# Substitutions in a nanobody against an anti-sigma factor antagonist

Target, an anti-sigma factor antagonist from an Acidimicrobiia bacterium: MEFSHDRSDETLVINASGRVDGSNASDFLDTLQGLFEPGDQQIILDLGGLEYISSAGLRVLLMAAQNLDKDNKSFSICSLTDSVSDVFRISGFDQIIKVFPTVDAAKQG

Starting nanobody, numbered sequentially rather than by an antibody scheme: QVQLQESGGGLVQPGGSLRLSCAASGSISSLQSMGWYRQPPGKQREWVATILRTGFLMYADSVKGRFAISRDNAKNTVYLQMNDLKPEDTAVYYCNAYRKKEDSWGQGTQVTVSS

All structures and binding outcomes here were computed, not measured.

## Step 1: K100P

K100, in the binder's CDR3, only grazed target D69. With K100P, predicted affinity fell sharply, and no reliable complex emerged. So faint a contact could not explain this; proline restricts the backbone and may have disturbed the loop in this particular sequence. The starting design was kept.

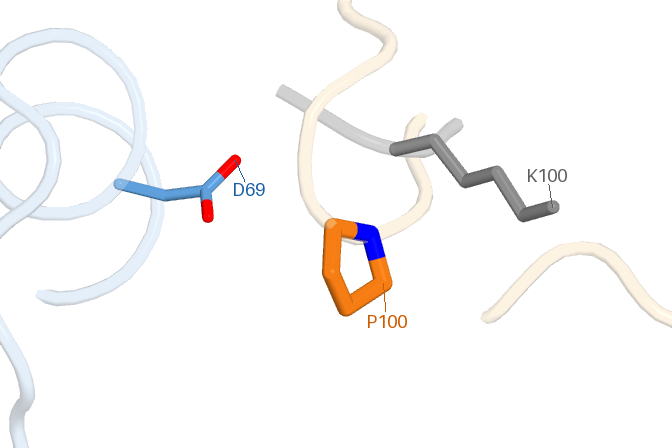
K100P near target D69, with the old side chain gray, the new one orange and the target's residues blue. The close-ups each come from a single predicted structure, whose polar contacts are dashed; the text follows the consensus of the predictions, so the two can differ.

## Step 2: M58N+Y59I+K101R

In CDR2, M58 packed against target L58 and R59, and Y59 brushed target S55. In CDR3, K101 lay against target D69, hydrogen-bonded to it through the binder's backbone, and also bonded to target N72.

The variant was predicted to perform far worse than the starting design and had no dependable binding pose. Short, polar asparagine may have been a poor replacement for methionine against a leucine, though that substitution was not isolated.

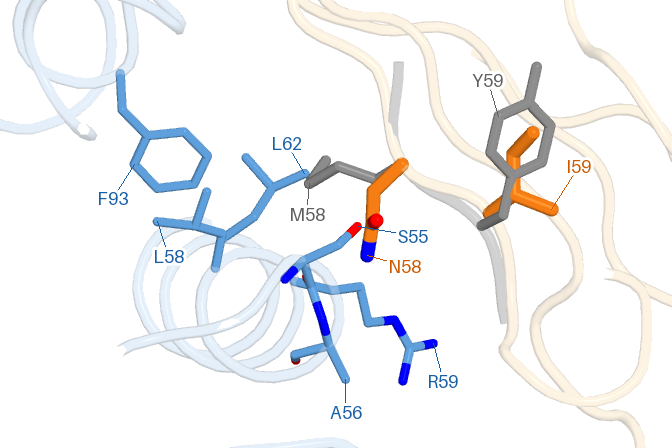
M58N and Y59I overlaid on the earlier pose, with target S55, L58, R59 and L62.

## Step 3: L31F+Y98F+K101R

L31 in CDR1 had no steady target contact. Y98 in CDR3 packed on target Q66 and K70 and hydrogen-bonded to D69 and the Q66 backbone. K101 engaged target D69 and N72.

The computed verdict was improvement, and this became the best design so far. F31 made no steady contact either. F98, lacking the hydroxyl, packed on target Q66, D69 and K70. R101 kept both of lysine's hydrogen bonds and extended its packing to K70 and N72, while binder R53 lost a bond to the target's Q95 backbone. Broader packing may have outweighed the lost bonds, but the credit belonged to the set.

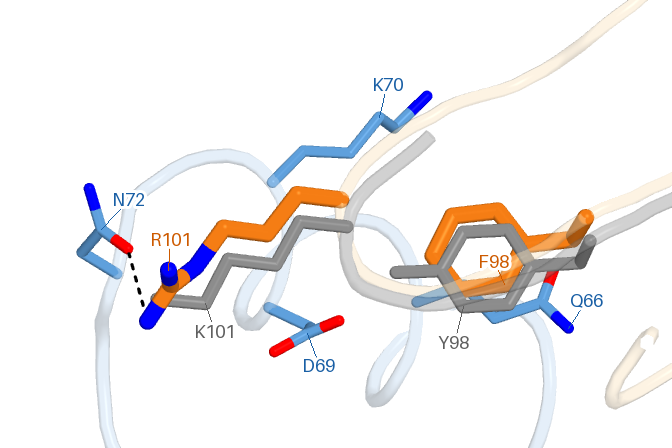
K101R and Y98F with target Q66, D69, K70 and N72.

## Step 4: D103T

D103 in CDR3 formed a salt bridge with target K70. In the presence of D103T, modelled binding appeared greatly diminished, with no trustworthy pose. Neutral threonine cannot form that bridge, which this version of the binder probably relied on. D103 stayed.

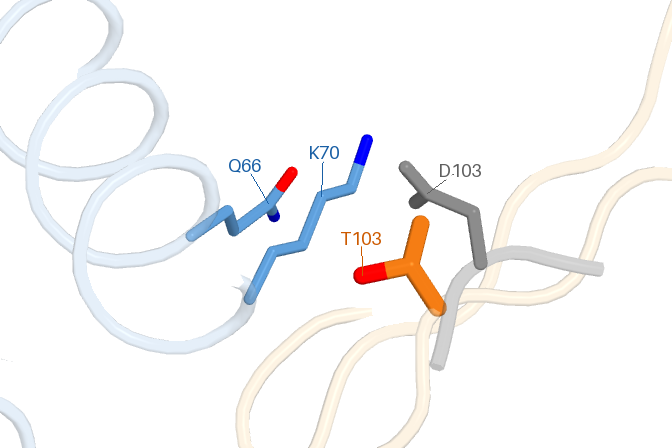
D103T with target Q66 and K70.

## Step 5: F98Y+R101K+D103E

F98 and R101 covered the target from Q66 to N72, and D103 paired with target K70. With the three substitutions, predicted affinity fell.

Y98 hydrogen-bonded to target D69 and the longer E103 kept the salt bridge, but K101 packed on D69 alone. Binder L52 and M58 also lost contact with target L62 and F93, respectively. The added polar bond apparently did not repay the lost packing, and the set was dropped.

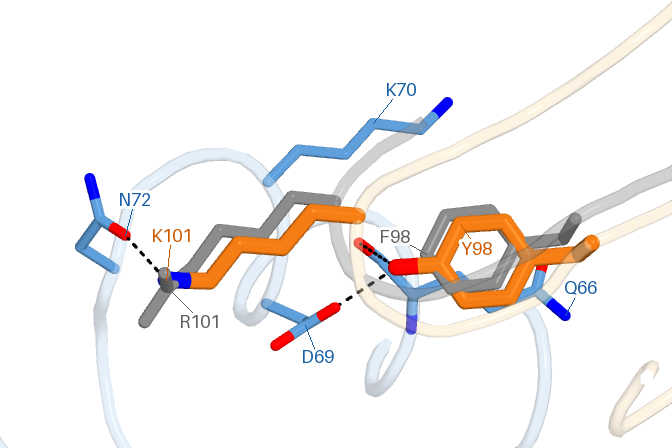
R101K and F98Y with target Q66, D69, K70 and N72.

## Step 6: Q32L+S33I+F98Y

In CDR1, Q32 and S33 both hydrogen-bonded to target Q66, and Q32 also packed on target I96. F98 rested on target Q66, D69 and K70. In the model, this variant performed worse than the best design so far.

L32 kept the I96 contact, I33 packed on target L62, Q66 and I96, and Y98 bonded to D69. However, both CDR1 bonds to Q66 vanished, binder L52 left target L62 and F93, and binder M58 left F93. The new packing may not have covered these combined losses.

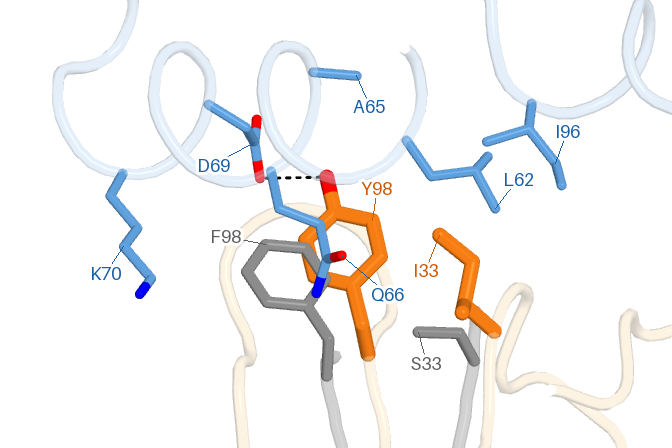
F98Y and S33I with target L62, Q66, D69, K70 and I96.

## Step 7: T54S+F56E+R101Q

In CDR2, T54 hydrogen-bonded to the target's S91 backbone and packed on G92, while F56 lay against target L58 and S91. R101 engaged target D69, K70 and N72.

The predicted verdict was severe impairment, without a credible complex. Putting a charge where an aromatic ring had met a leucine was one plausible cause; shortening R101 was another.

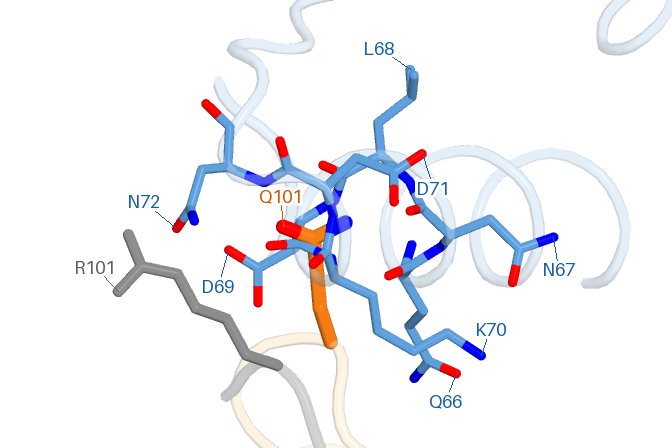
R101Q overlaid on the earlier pose, with target residues Q66 through N72.

## Step 8: R101N

R101 packed on target D69, K70 and N72 and hydrogen-bonded to D69 and N72. In the presence of R101N, predicted binding appeared diminished.

N101 retained only the bond from its own backbone to D69, which needs no particular side chain. Asparagine was probably too short to supply the other contacts, and R101 stayed.

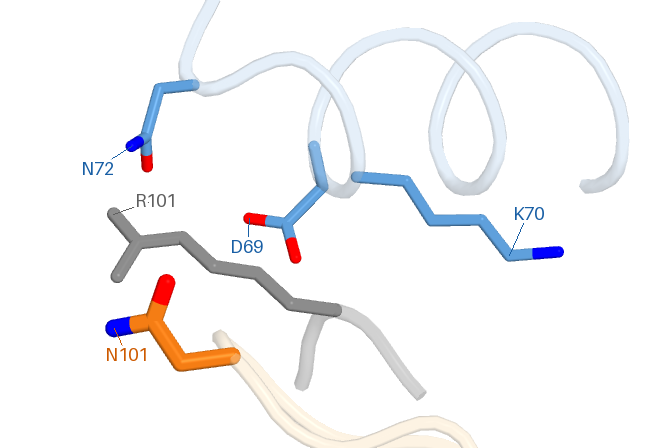
R101N with target D69, K70 and N72.

## Step 9: F56A+F98Y+R101G

F56 touched target L58 and S91, while F98 and R101 shared the patch around target D69. With these substitutions, computed affinity fell steeply and no pose could be trusted. Alanine and glycine removed large side chains from both ends of the interface, probably leaving too little to hold the binder in place.

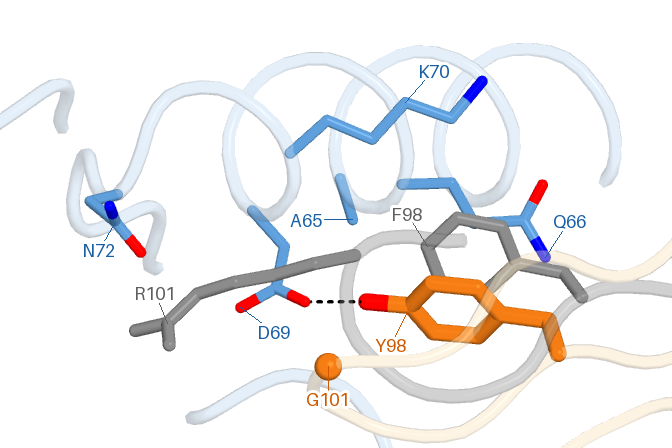
F98Y and R101G with target Q66, D69, K70 and N72.

## Step 10: S33F+F98L+R101Y

S33 hydrogen-bonded to target Q66, F98 packed on that same residue and on D69 and K70, and R101 reached target N72. The variant was predicted to perform far worse than the best design so far, with no settled pose. Losing both the flat ring at 98 and the flexible, charged chain at 101 may have spoiled the fit of CDR3, but the individual effects could not be separated.

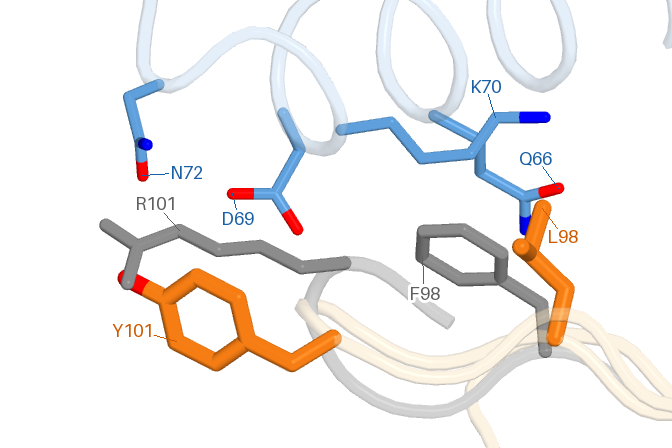
R101Y and F98L overlaid on the earlier pose, with target Q66, D69, K70 and N72.

## Step 11: L52A+T54D+R101F

L52 in CDR2 sat against the hydrophobic target residues L62, F93 and I96. T54 bonded to the target's S91 backbone, and R101 to target D69 and N72.

The computed verdict was major impairment, and the complex was not reliably defined. Alanine probably underfilled the hydrophobic patch, while aspartate lacked threonine's hydroxyl and phenylalanine lacked arginine's polar tip.

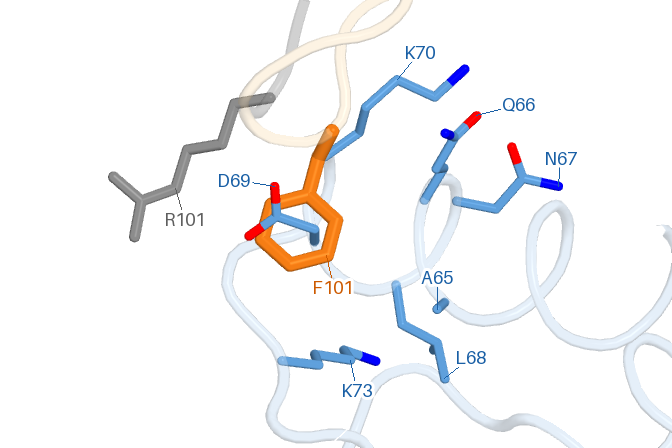
R101F overlaid on the earlier pose, with target A65 through K70 and K73.

## Step 12: L52G+Y59F+E102D

L52 covered target L62, F93 and I96, Y59 barely reached target S55, and E102 in CDR3 made no steady contact. With these substitutions present, modelled binding appeared much diminished, and no convincing pose formed. The two conservative changes were peripheral, so removing the leucine side chain was the likeliest cause.

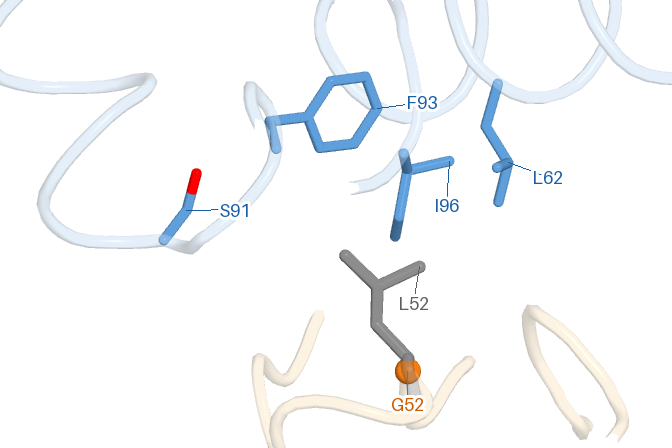
L52G overlaid on the earlier pose, with target L62, S91, F93 and I96.

## Step 13: Q32L+S33F+K100P

Q32 and S33 hydrogen-bonded to target Q66, Q32 packed on target I96, and K100 grazed target D69. With Q32L+S33F+K100P, predicted affinity rose, giving a new best design so far.

L32 kept the I96 contact, F33 packed on target L62 and Q66, and P100 still only grazed D69. Binder M58 gained target L62, and binder N96 bonded to Q66. Meanwhile, binder L52 left target L62 and F93, and F56 left target L58.

The ring at 33 may have suited this partly hydrophobic helix face. Yet each substitution had appeared in a losing variant, so the benefit seemed to depend on the surrounding sequence.

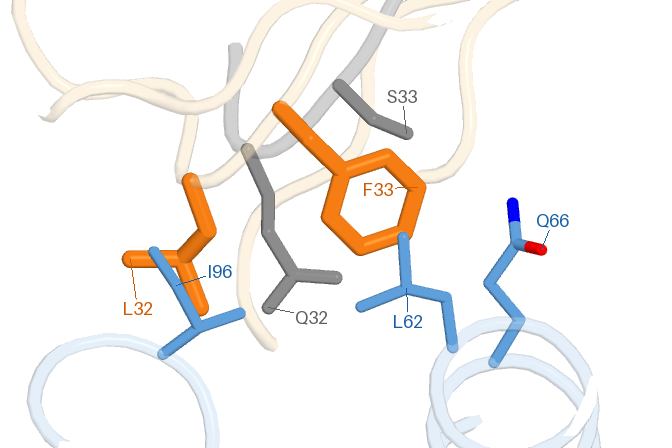
S33F and Q32L with target L62, Q66 and I96.

## Step 14: T50E+F56N+F98Q

T50 in CDR2 lightly touched target R59 and L62, F56 packed on target S91, and F98 on target Q66 and D69. The variant performed far worse in prediction than the best design so far and lacked a reliable pose. Exchanging two rings for amides while adding a charge beside target L62 probably left the surface too polar.

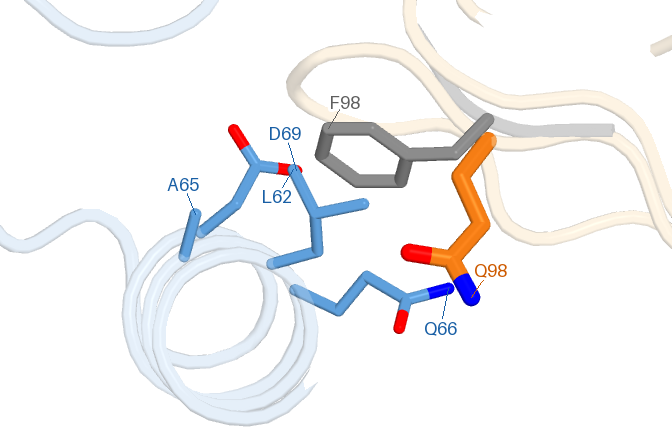
F98Q overlaid on the earlier pose, with target L62, A65, Q66 and D69.

## Step 15: D103T

By now D103 had lost its salt bridge to target K70 and only brushed target Q66. The computed verdict for D103T was improvement, and it was carried forward.

T103 packed on Q66, and binder L52 regained target L62 and F93, although binder N96 lost its bond to Q66. The contrast with step 4 suggested that the charge had been valuable only while it had a partner. Without one, a small neutral side chain apparently fitted better.

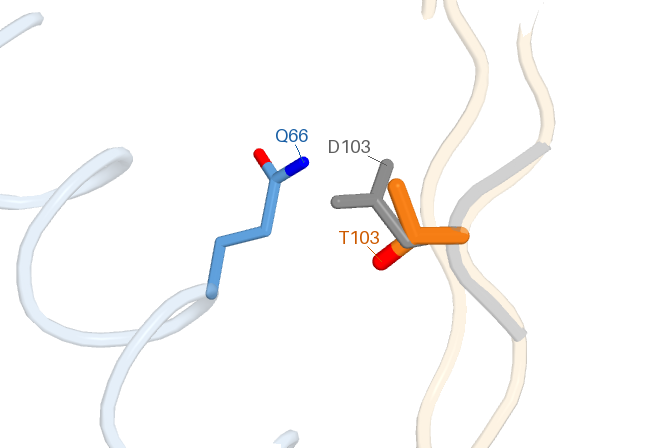
D103T with target Q66.

## Step 16: F56Q+N96D+R101V

F56 packed on target S91, N96 in CDR3 barely met target Q66, and R101 bonded to target D69 and N72. In the presence of these substitutions, predicted binding appeared greatly diminished, with no dependable complex. Valine's side chain could not bond to N72, and the ring at 56 was again missing; either may have contributed.

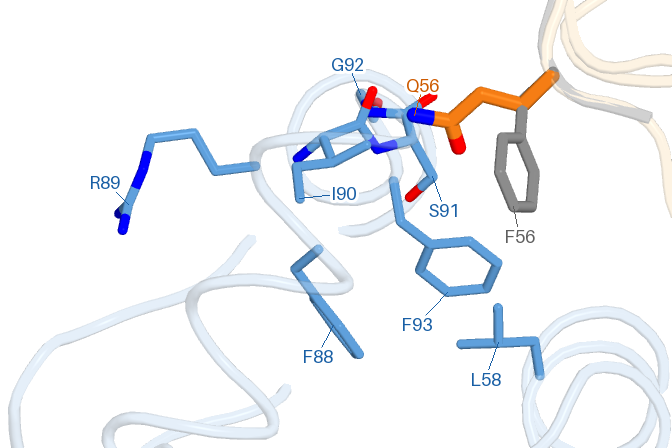
F56Q overlaid on the earlier pose, with target L58 and F88 through F93.

## Step 17: L52N

L52 once more packed on target L62, F93 and I96. With L52N, predicted affinity fell sharply and no reliable pose remained. Asparagine is close to leucine in size but polar, so this lone substitution suggested that the patch needed hydrophobic character as well as bulk. L52 stayed.

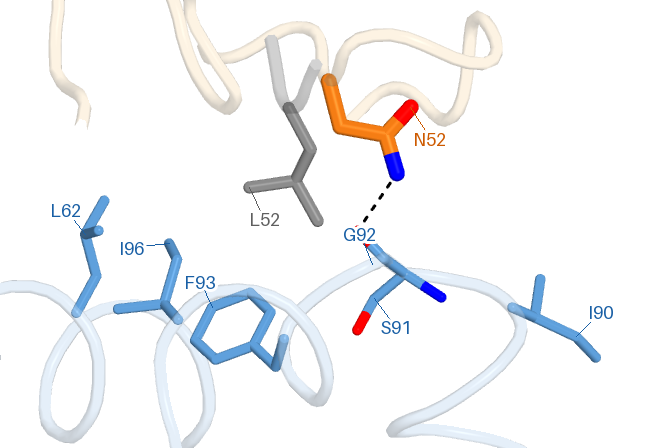
L52N with target L62, F93, I96 and I90 through G92.

## Step 18: T54N+F98Y+P100R

T54 bonded to the target's S91 backbone and packed on G92 and Q95. F98 packed on target Q66 and D69, and P100 grazed D69. The variant was predicted to perform far worse than the best design so far.

N54 kept the hydrogen bond but lost the packing. Y98 bonded to target D69, R100 bonded to the target's I96 backbone, and T103 traded packing on Q66 for a hydrogen bond. Binder L52 lost target L62. New polar bonds again seemed a poor exchange for close packing, and the set was dropped.

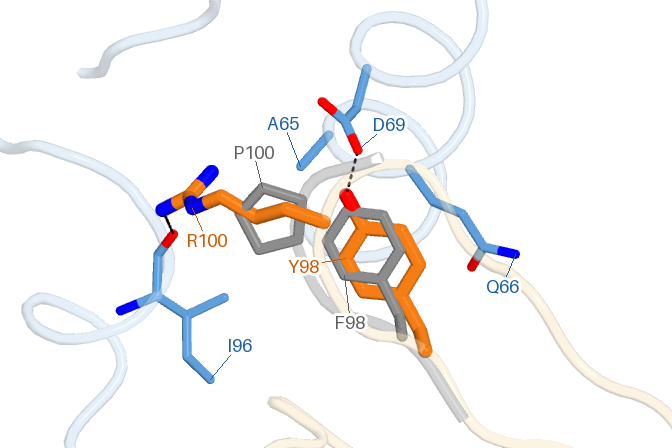
F98Y and P100R with target A65, Q66, D69 and I96.

## The resulting design

The overall best came from step 15 and carried L31F+Q32L+S33F+Y98F+K100P+K101R+D103T. It was predicted to bind far better than the starting nanobody, with a confidently modelled interface.

Final sequence: QVQLQESGGGLVQPGGSLRLSCAASGSISSFLFMGWYRQPPGKQREWVATILRTGFLMYADSVKGRFAISRDNAKNTVYLQMNDLKPEDTAVYYCNAFRPRETSWGQGTQVTVSS

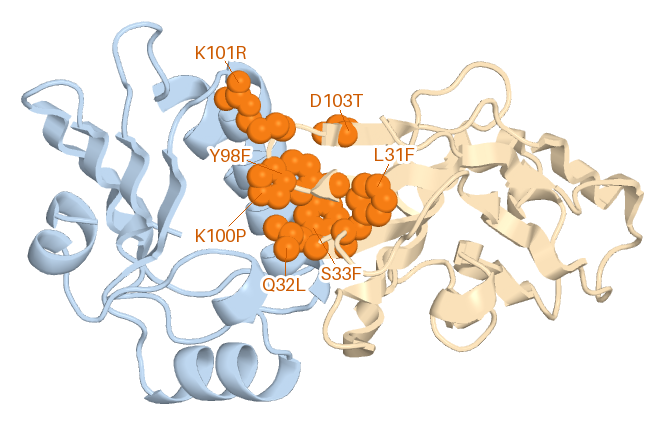
The whole final complex, with the target pale blue, the binder pale orange and side chains that differ from the start as orange spheres.

## What this target wants

The predictions favored hydrophobic cover over target L62, F93 and I96, supplied by binder L52 with L32 and F33 alongside. Binder M58 and framework W47 extended the packing to target R59. At the loop around target G92, the favored design kept T54, which both hydrogen-bonded and packed, and aromatic F56 against S91. Every variant replacing either lost, though always with other substitutions present.

Along target Q66 to N72, the predictions favored phenylalanine at binder position 98 and the long, polar arginine at 101. Tyrosine at 98 recurred in losing sets but was never tested alone. Position 103 favored an acid while it reached target K70, and threonine against Q66 once it did not.

The predictions argued against small or polar residues at 52, a short side chain at 101, and giving up packing for extra hydrogen bonds. They also cautioned against judging a substitution outside its context, since K100P and D103T each failed alone in an earlier background and both ended in the best design.